The target is a peptidase M15C domain-containing protein from Hymenobacter: MPVANLTLPRRPPTLSSKQATVQAARLGQAVLHLAAAYSQALNRWLGDPVLRLAGRPIITECYRSPERQNELYAQGRTRPGLIVTYKRGSESKHNLSPTPALDVAFLLADGSVSWSGLLLSKFARLMKAADARVVWGGDWAGFKDRPHFEVLLPAGPAGKGGDGRG

The starting design is a 65-residue minibinder: MTKEEATEVIIAVKAQTGAFAQPEVDDKITEIVDSSESAEEIIEKLEKLPGPYREVVELVKKAVA

Predicted complex (target, then binder):
Amino acid sequence: MPVANLTLPRRPPTLSSKQATVQAARLGQAVLHLAAAYSQALNRWLGDPVLRLAGRPIITECYRSPERQNELYAQGRTRPGLIVTYKRGSESKHNLSPTPALDVAFLLADGSVSWSGLLLSKFARLMKAADARVVWGGDWAGFKDRPHFEVLLPAGPAGKGGDGRG
Amino acid sequence: MTKEEATEVIIAVKAQTGAFAQPEVDDKITEIVDSSESAEEIIEKLEKLPGPYREVVELVKKAVA
Repeated sequence: MPVANLTLPRRPPTLSSKQATVQAARLGQAVLHLAAAYSQALNRWLGDPVLRLAGRPIITECYRSPERQNELYAQGRTRPGLIVTYKRGSESKHNLSPTPALDVAFLLADGSVSWSGLLLSKFARLMKAADARVVWGGDWAGFKDRPHFEVLLPAGPAGKGGDGRG
Repeated sequence: MTKEEATEVIIAVKAQTGAFAQPEVDDKITEIVDSSESAEEIIEKLEKLPGPYREVVELVKKAVA
């Protein structure tokens, strides 16, 4: 675009009511402290005039049912097709309900979606400030997954060791 | 200036100008920020970028000054 730096300020991106409904539903799938961390980070982002102009955080994925995961697992094993996953239902964090993981991207003013590493890194700092249990996929060694956020949960050690004490 | 402050200036440039709209440009700037330990290192690496990046570099330098 000639004069792509037009310097004309863009309006902050906003969600339609349909998009807002989808976002609320996805957030409602998440474990409570992940949802709270996301909500706090989002509020901080939208309260910042520069950040909200840069993009609007959106959840692109949260829950996937264990039943659907099992269907994908069966492919190439008990059903025809290629093997596409090594996780059965309930083995992926996305299969848990409430879900301890969500993926983030940014809606831009022109309606497109951005996976900008700069924006994801800034959002990650806000997420971690909101809850120290947040784990960001962008911090992972080797295969970074910058859209991914999860929370550390006790993996259900209630019966582990039958320690019987509290 | 801290690395965090320099990064926020870069985000402001992105937000206000659209200069980082192309994913390849965003990825390159992201790589420079991630691999740098200081604002000075970020600016030094930006200044070494070849011609296609010069508009972005000049915008950032102006915003930091």

The site centers on the target's hydrophobic Leu118 and Leu119, with Leu53 and Ala54 nearby. Around them the target offers a hydroxyl at Ser116 and positive charges at Lys122, Arg125 and Arg146. The binder meets this surface with its first two helices and the loop between them.

All structures and outcomes here are computed predictions, and no binding has been measured. Each round mutates the best binder so far, called the reference, and is compared with it.

## Round 1: Glu4

The first mutation puts aspartate in place of Glu4, a helix 1 residue that lies against the target's Arg125 and forms a salt bridge with it. The design ranks far better and becomes the reference.

Asp4 pairs with both Lys122 and Arg125 of the target. The binder shifts, bringing its Ile11 onto target Leu51 while giving up contacts including Glu8's salt bridge. Aspartate keeps the charge on a shorter side chain, so the gain may come from this repositioning.

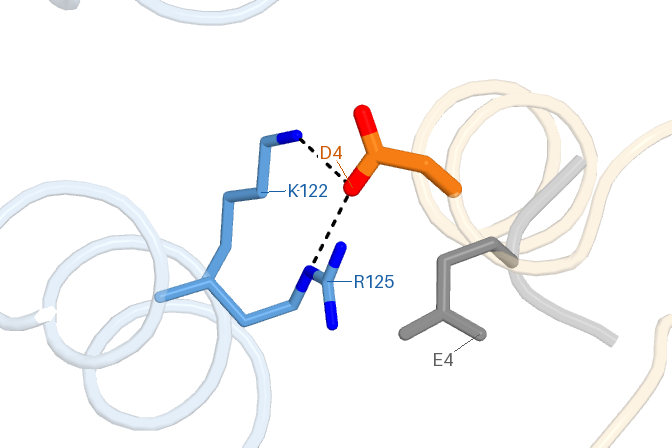
Aspartate (orange) in place of Glu4 (gray), with the target's Lys122 and Arg125 in blue. Dashes in these pictures mark polar contacts in a single prediction; the text goes by what most predictions agree on, which may be fewer bonds.

## Round 2: Lys14 and Thr30

Methionine goes in place of Lys14, which touches target Leu119, and tyrosine in place of Thr30, which sits on helix 2 against target Gly117, Leu118 and Arg146 and hydrogen-bonds to the Leu118 backbone. Predicted binding is stronger, and both mutations are kept.

Met14 rests on target Leu118, Tyr30 keeps threonine's neighbors but hydrogen-bonds to target Arg146, and the salt bridge to target Lys122 passes from Asp4 back to Glu8. Better cover for the hydrophobic patch is a plausible cause, though neither mutation can be credited alone.

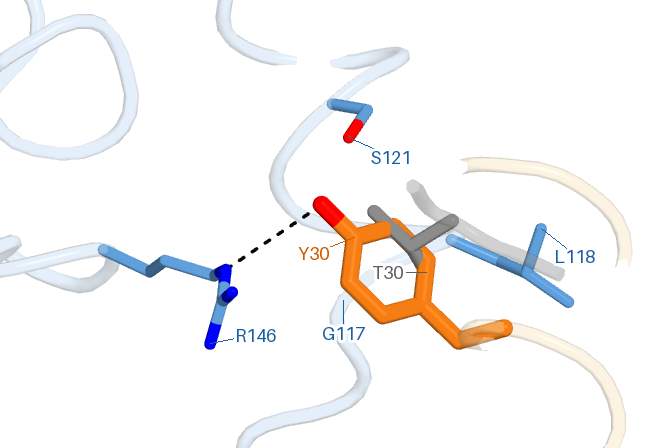
Tyrosine in place of Thr30, with target Gly117, Leu118, Ser121 and Arg146.

## Round 3: Glu8

Aspartate in place of Glu8 shortens the helix 1 acid that pairs with target Lys122. The mutation is predicted to be neutral and is not kept. Asp8 makes the same salt bridge, suggesting that either length can reach the flexible lysine.

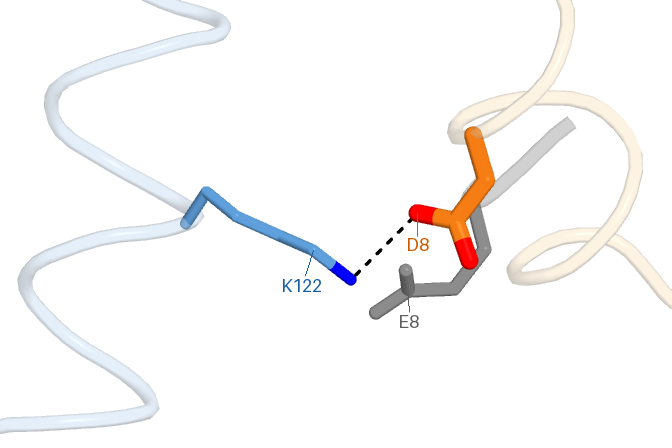
Aspartate in place of Glu8, with target Lys122.

## Round 4: Ala12

One helical turn along, lysine goes in place of Ala12, which touches target Val50. The design ranks about the same, so the reference stands. Lys12 keeps that contact, perhaps through its hydrocarbon stem, and its charge finds no steady partner.

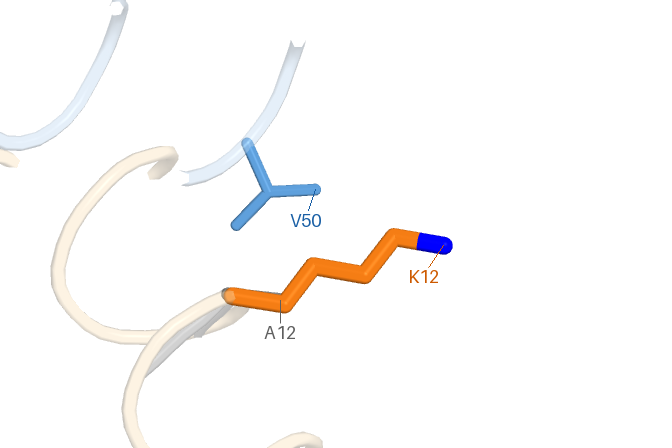
Lysine in place of Ala12, beside target Val50.

## Round 5: Gln16

Next is glutamate in place of Gln16, which sits late in helix 1 without a consistent target contact. Predicted affinity is essentially unchanged, and glutamine stays. Glu16 leans on target Leu53, a nonpolar residue that presumably has little to offer a carboxylate.

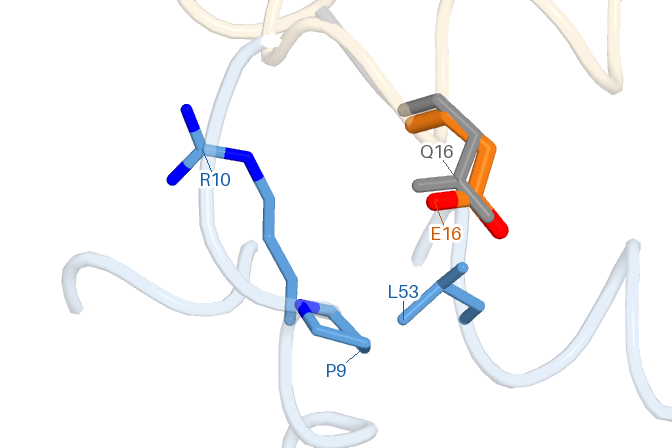
Glutamate in place of Gln16, with target Pro9, Arg10 and Leu53.

## Round 6: Gln16 and Ala21

Glutamate in place of the unengaged Gln16 now comes with leucine in place of Ala21, a loop residue that grazes target Leu108, Asp110 and Ser112. The pair is predicted to be neutral and is set aside.

Glu16 only brushes target Arg10 and Leu53. Leu21 settles against target Leu108 and Asp110, but the binder's Phe20 loses Leu108, so one contact may simply replace another.

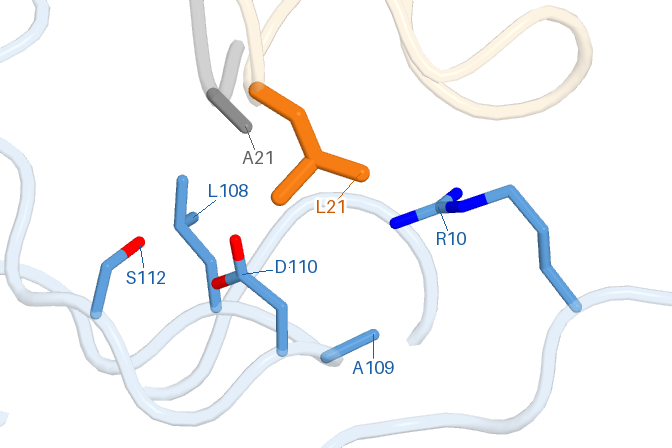
Leucine in place of Ala21, near target Leu108, Asp110 and Ser112.

## Round 7: Glu8 and Ala12

This round combines aspartate in place of Glu8, the partner of target Lys122, with lysine in place of Ala12, the neighbor of target Val50. The design ranks level with the reference, which stays. Both contacts persist, consistent with each mutation being neutral alone.

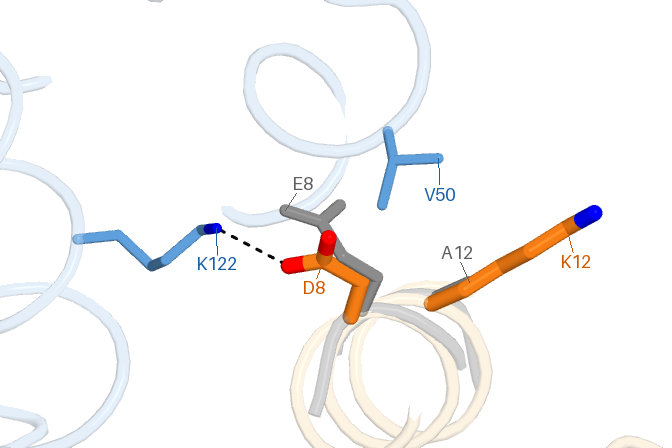
Aspartate in place of Glu8 and lysine in place of Ala12, with target Val50 and Lys122.

## Round 8: Ala21 and Asp26

Valine goes in place of the lightly engaged Ala21, and asparagine in place of Asp26, a helix 2 residue that touches and hydrogen-bonds to target Ser116. Predicted binding is far weaker, and both are dropped.

Val21 meets target Leu108 and Asp110, and Asn26 keeps the hydrogen bond, but the binder shifts and its Phe20 leaves target Ser116. Since position 21 tolerates leucine, suspicion falls on the lost charge at 26, although valine's branching near the backbone could also disturb the loop.

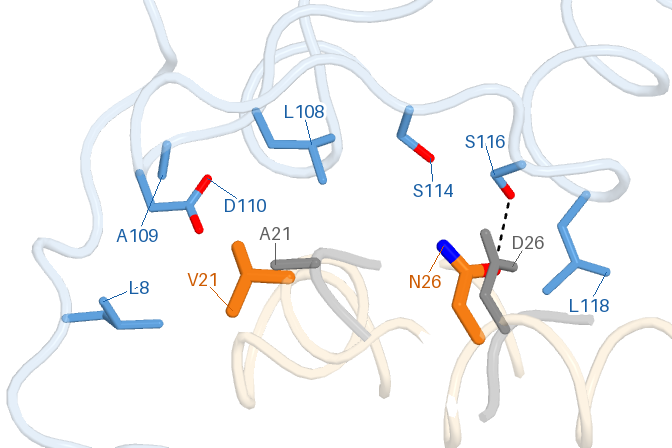
Valine in place of Ala21 and asparagine in place of Asp26, near target Leu108, Asp110 and Ser116.

## Round 9: Gln16

Methionine in place of Gln16 puts a nonpolar side chain where glutamine has no regular partner. Predicted affinity is similar, and the reference is retained. Met16 finds no lasting contact either, which may explain the result, even though the binder moves and its Ile11 leaves target Lys122.

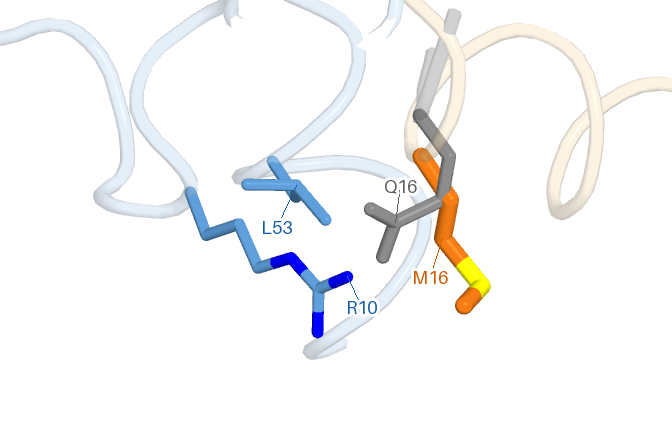
Methionine in place of Gln16, with target Arg10 and Leu53.

## Round 10: Phe20 and Tyr30

Glutamine goes in place of Phe20, the loop residue nestled among target Ala54, Leu108, Ser116, Leu118 and Leu119. Glutamate goes in place of Tyr30, which covers target Gly117, Leu118 and Arg146. This design is expected to be a much weaker binder and is discarded.

Glu30 still touches target Gly117 and Leu118 and gains a salt bridge to Arg146, whereas Gln20 makes only a hydrogen bond to the backbone of target Ala54. Losing the phenyl ring's packing is the likelier cost, though the mutations are not tested separately.

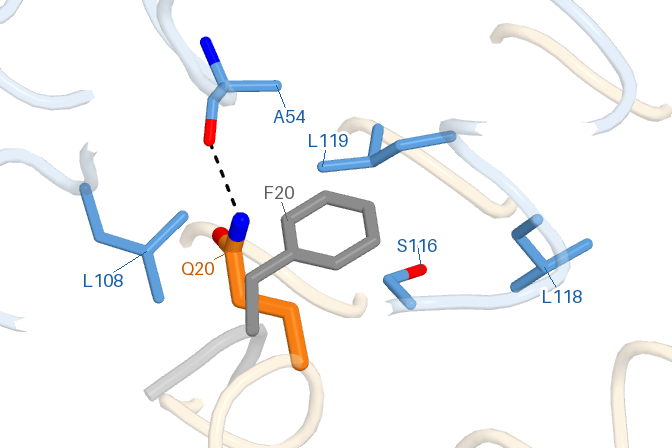
Glutamine in place of Phe20, with target Ala54, Leu108, Ser116, Leu118 and Leu119.

## Round 11: Glu8 and Ala21

Aspartate goes in place of Glu8, which pairs with target Lys122, and leucine in place of Ala21, which skims target Leu108, Asp110 and Ser112. The combination is predicted to be beneficial and becomes the reference.

Asp8 bridges to target Lys122 and Arg125, and Leu21 lies against target Leu108 and Asp110, with Phe20 again giving up Leu108. The binder shifts, bringing its Ile11 and Ile29 onto target Leu118 and its Asp4 against target Arg125. Neither mutation helps in earlier rounds, so together they may favor a closer fit.

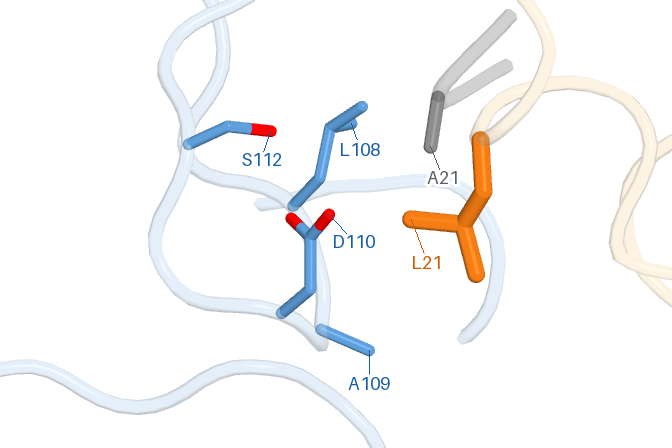
Leucine in place of Ala21, with target Leu108, Ala109, Asp110 and Ser112.

## Round 12: Ala19 and Pro52

The binder receives serine in place of Ala19 in the loop and lysine in place of Pro52 in helix 4. Neither original residue holds a target contact. The design ranks about the same and is not kept, and the new side chains likewise find no partner, which probably explains the result.

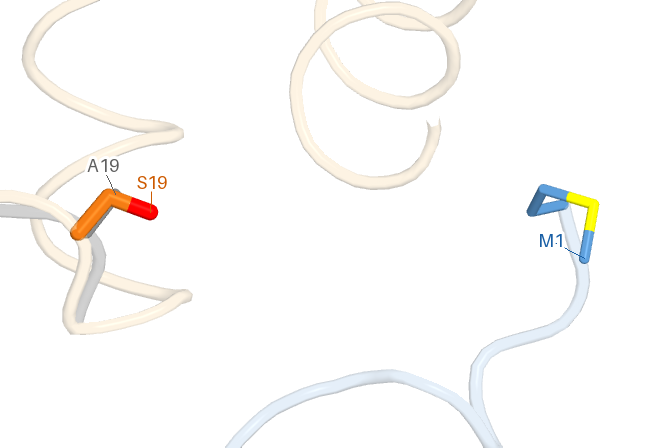
Serine in place of Ala19, with target Met1.

## Round 13: Asp8 and Glu55

Serine goes in place of Asp8, the partner of target Lys122 and Arg125, and lysine in place of Glu55, a helix 4 residue that brushes target Pro2 and Val3. Predicted affinity is lower, so neither is kept.

Ser8 only hydrogen-bonds to target Lys122, and Lys55 makes no stable contact. Although the binder's Asp4 picks up a salt bridge to that lysine, both mutations make the binder less negative, which probably suits this basic site poorly.

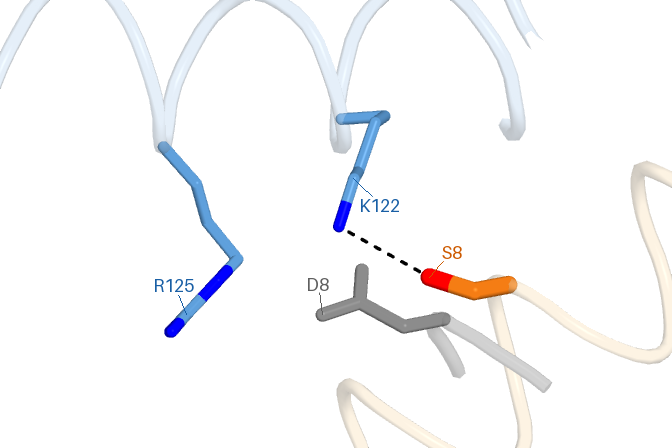
Serine in place of Asp8, with target Lys122 and Arg125.

## Round 14: Asp4

Glutamate in place of Asp4, which lies against target Arg125 in a salt bridge, restores the starting residue. The reversal is predicted to be neutral, and aspartate stays. Glu4 makes the same contacts. The large gain in round 1 apparently depends on context, and length may matter less now that Asp8 reaches both basic residues.

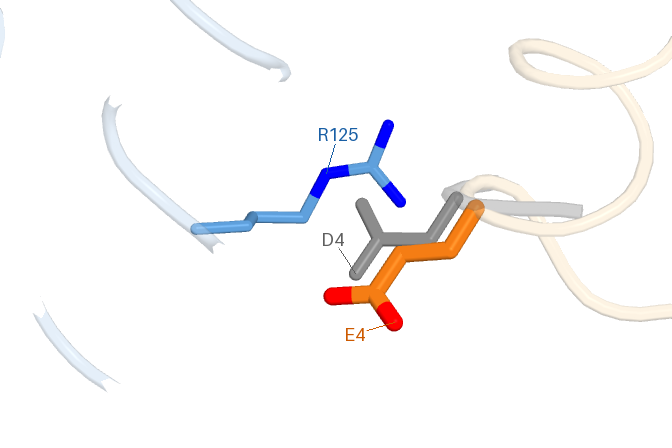
Glutamate in place of Asp4, beside target Arg125.

## Round 15: Phe20 and Asp26

Tryptophan goes in place of Phe20, which contacts target Ala54, Ser116, Leu118 and Leu119, and glutamine in place of Asp26, the hydrogen-bond partner of target Ser116. The design ranks far worse and is dropped.

The binder cannot be placed reliably, so contacts cannot explain the result. A ring too large for the site and the loss of the acid at 26 are both possible causes.

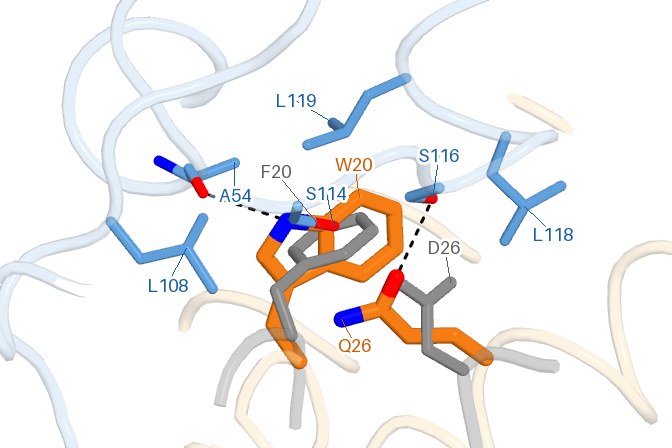
Tryptophan in place of Phe20 and glutamine in place of Asp26, with target Ala54, Ser116, Leu118 and Leu119.

## Round 16: Thr17 and Gln22

Methionine in place of Thr17 in helix 1 and tryptophan in place of Gln22 in the loop alter positions without persistent target contacts. Predicted binding is about as strong as before, and the reference stands. Neither new residue engages the target, so the added hydrophobic surface seems to go unused.

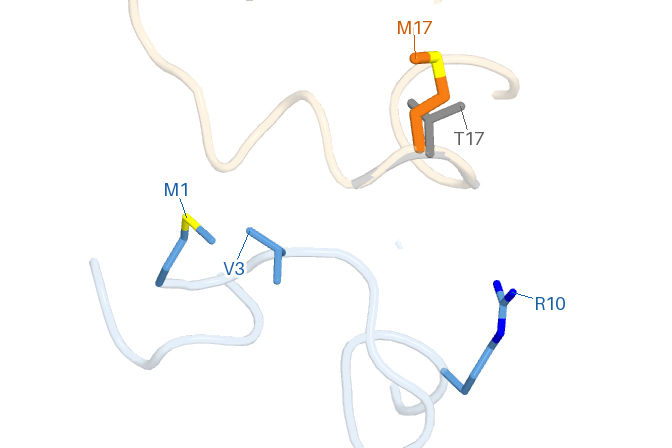
Methionine in place of Thr17, with target Met1, Val3 and Arg10.

## Round 17: Phe20 and Tyr30

Histidine goes in place of both Phe20, on the target's hydrophobic patch, and Tyr30, which hydrogen-bonds to target Arg146. The pair is predicted to be neutral and is not carried forward.

His20 touches target Ala54 and hydrogen-bonds to its backbone, while His30 keeps tyrosine's packing without the hydrogen bond. The binder's Met14 loses target Leu118, and its Leu21 loses target Asp110. Set beside round 10, this suggests that flat rings of modest size suit these positions, though the contacts do not fully explain the tolerance.

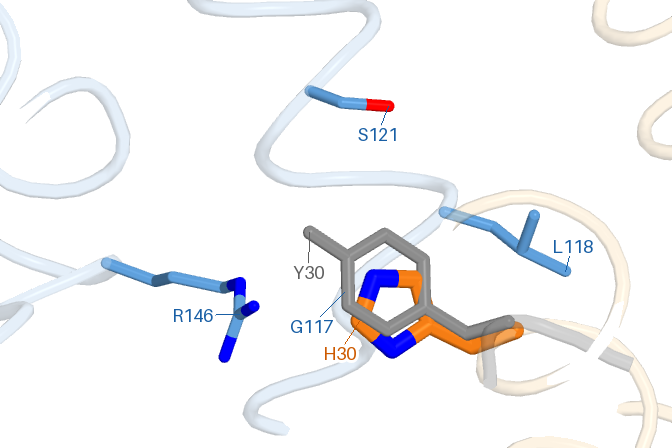
Histidine in place of Tyr30, with target Gly117, Leu118, Ser121 and Arg146.

## Round 18: Ile11 and Asp34

Valine goes in place of Ile11, which presses on target Leu118 and Lys122 from helix 1, and threonine in place of Asp34, which pairs with target Arg146 from helix 2. The mutations are predicted to be deleterious and are dropped.

Val11 scarcely reaches target Leu51 and Leu118, and Thr34 has no steady partner. Looser packing, the missing salt bridge or both could be responsible.

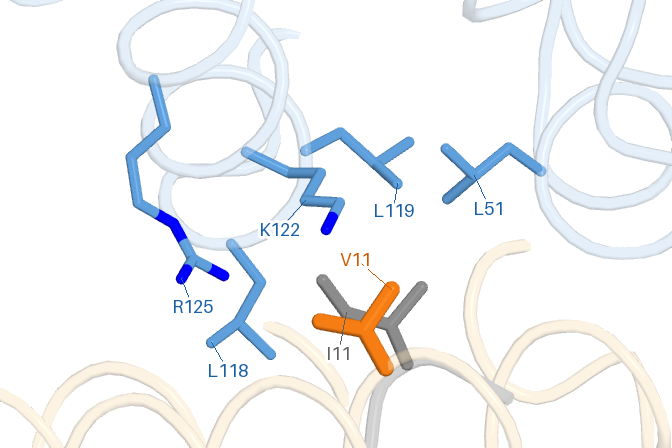
Valine in place of Ile11, near target Leu51, Leu118 and Lys122.

## Round 19: Ile29 and Asp34

Helix 2 receives leucine in place of Ile29, which rests on target Leu118, and glutamate in place of Asp34, the partner of target Arg146. Predicted affinity hardly changes, and the reference stays.

Leu29 only grazes target Leu118, while Glu34 preserves the salt bridge. This suggests that position 34 accepts either acid and that close packing at 29 is dispensable.

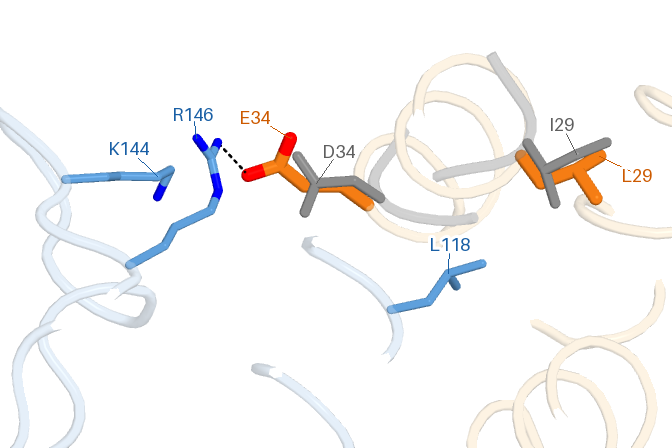
Leucine in place of Ile29 and glutamate in place of Asp34, with target Leu118, Lys144 and Arg146.

## What the target wants

The best design overall is the reference from round 11: MTKDEATDVIIAVMAQTGAFLQPEVDDKIYEIVDSSESAEEIIEKLEKLPGPYREVVELVKKAVA

It carries aspartate in place of Glu4 and of Glu8, methionine in place of Lys14, leucine in place of Ala21 and tyrosine in place of Thr30. It ranks far better than the start, and its interface is predicted with confidence.

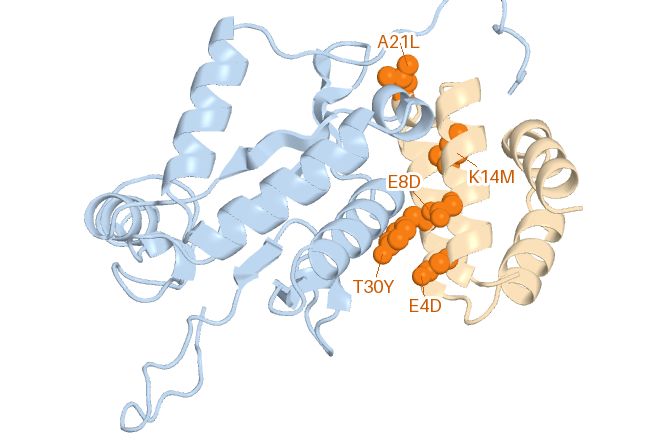
The final complex, with the target in pale blue, the binder in pale orange and the mutated side chains as orange spheres.

The predictions favor hydrophobic cover for target Leu118, supplied here by the binder's Ile11, Met14, Phe20, Ile29, Tyr30 and Val33. Rings suit positions 20 and 30, where a pair of histidines is also tolerated. Leu21 extends the interface to target Leu108, with a benefit seen only alongside Asp8.

Around this core they favor acids: at binder positions 4 and 8 for target Lys122 and Arg125, at 34 for target Arg146, and aspartate at 26 for target Ser116.

They disfavor amides at 26, glutamine or tryptophan at 20, glutamate at 30, a smaller residue at 11, and uncharged residues at 8 or 34, although each warning comes from paired mutations and remains an inference. Changes at the binder's peripheral positions 12, 16, 17, 19, 22 and 52 bring no predicted gain.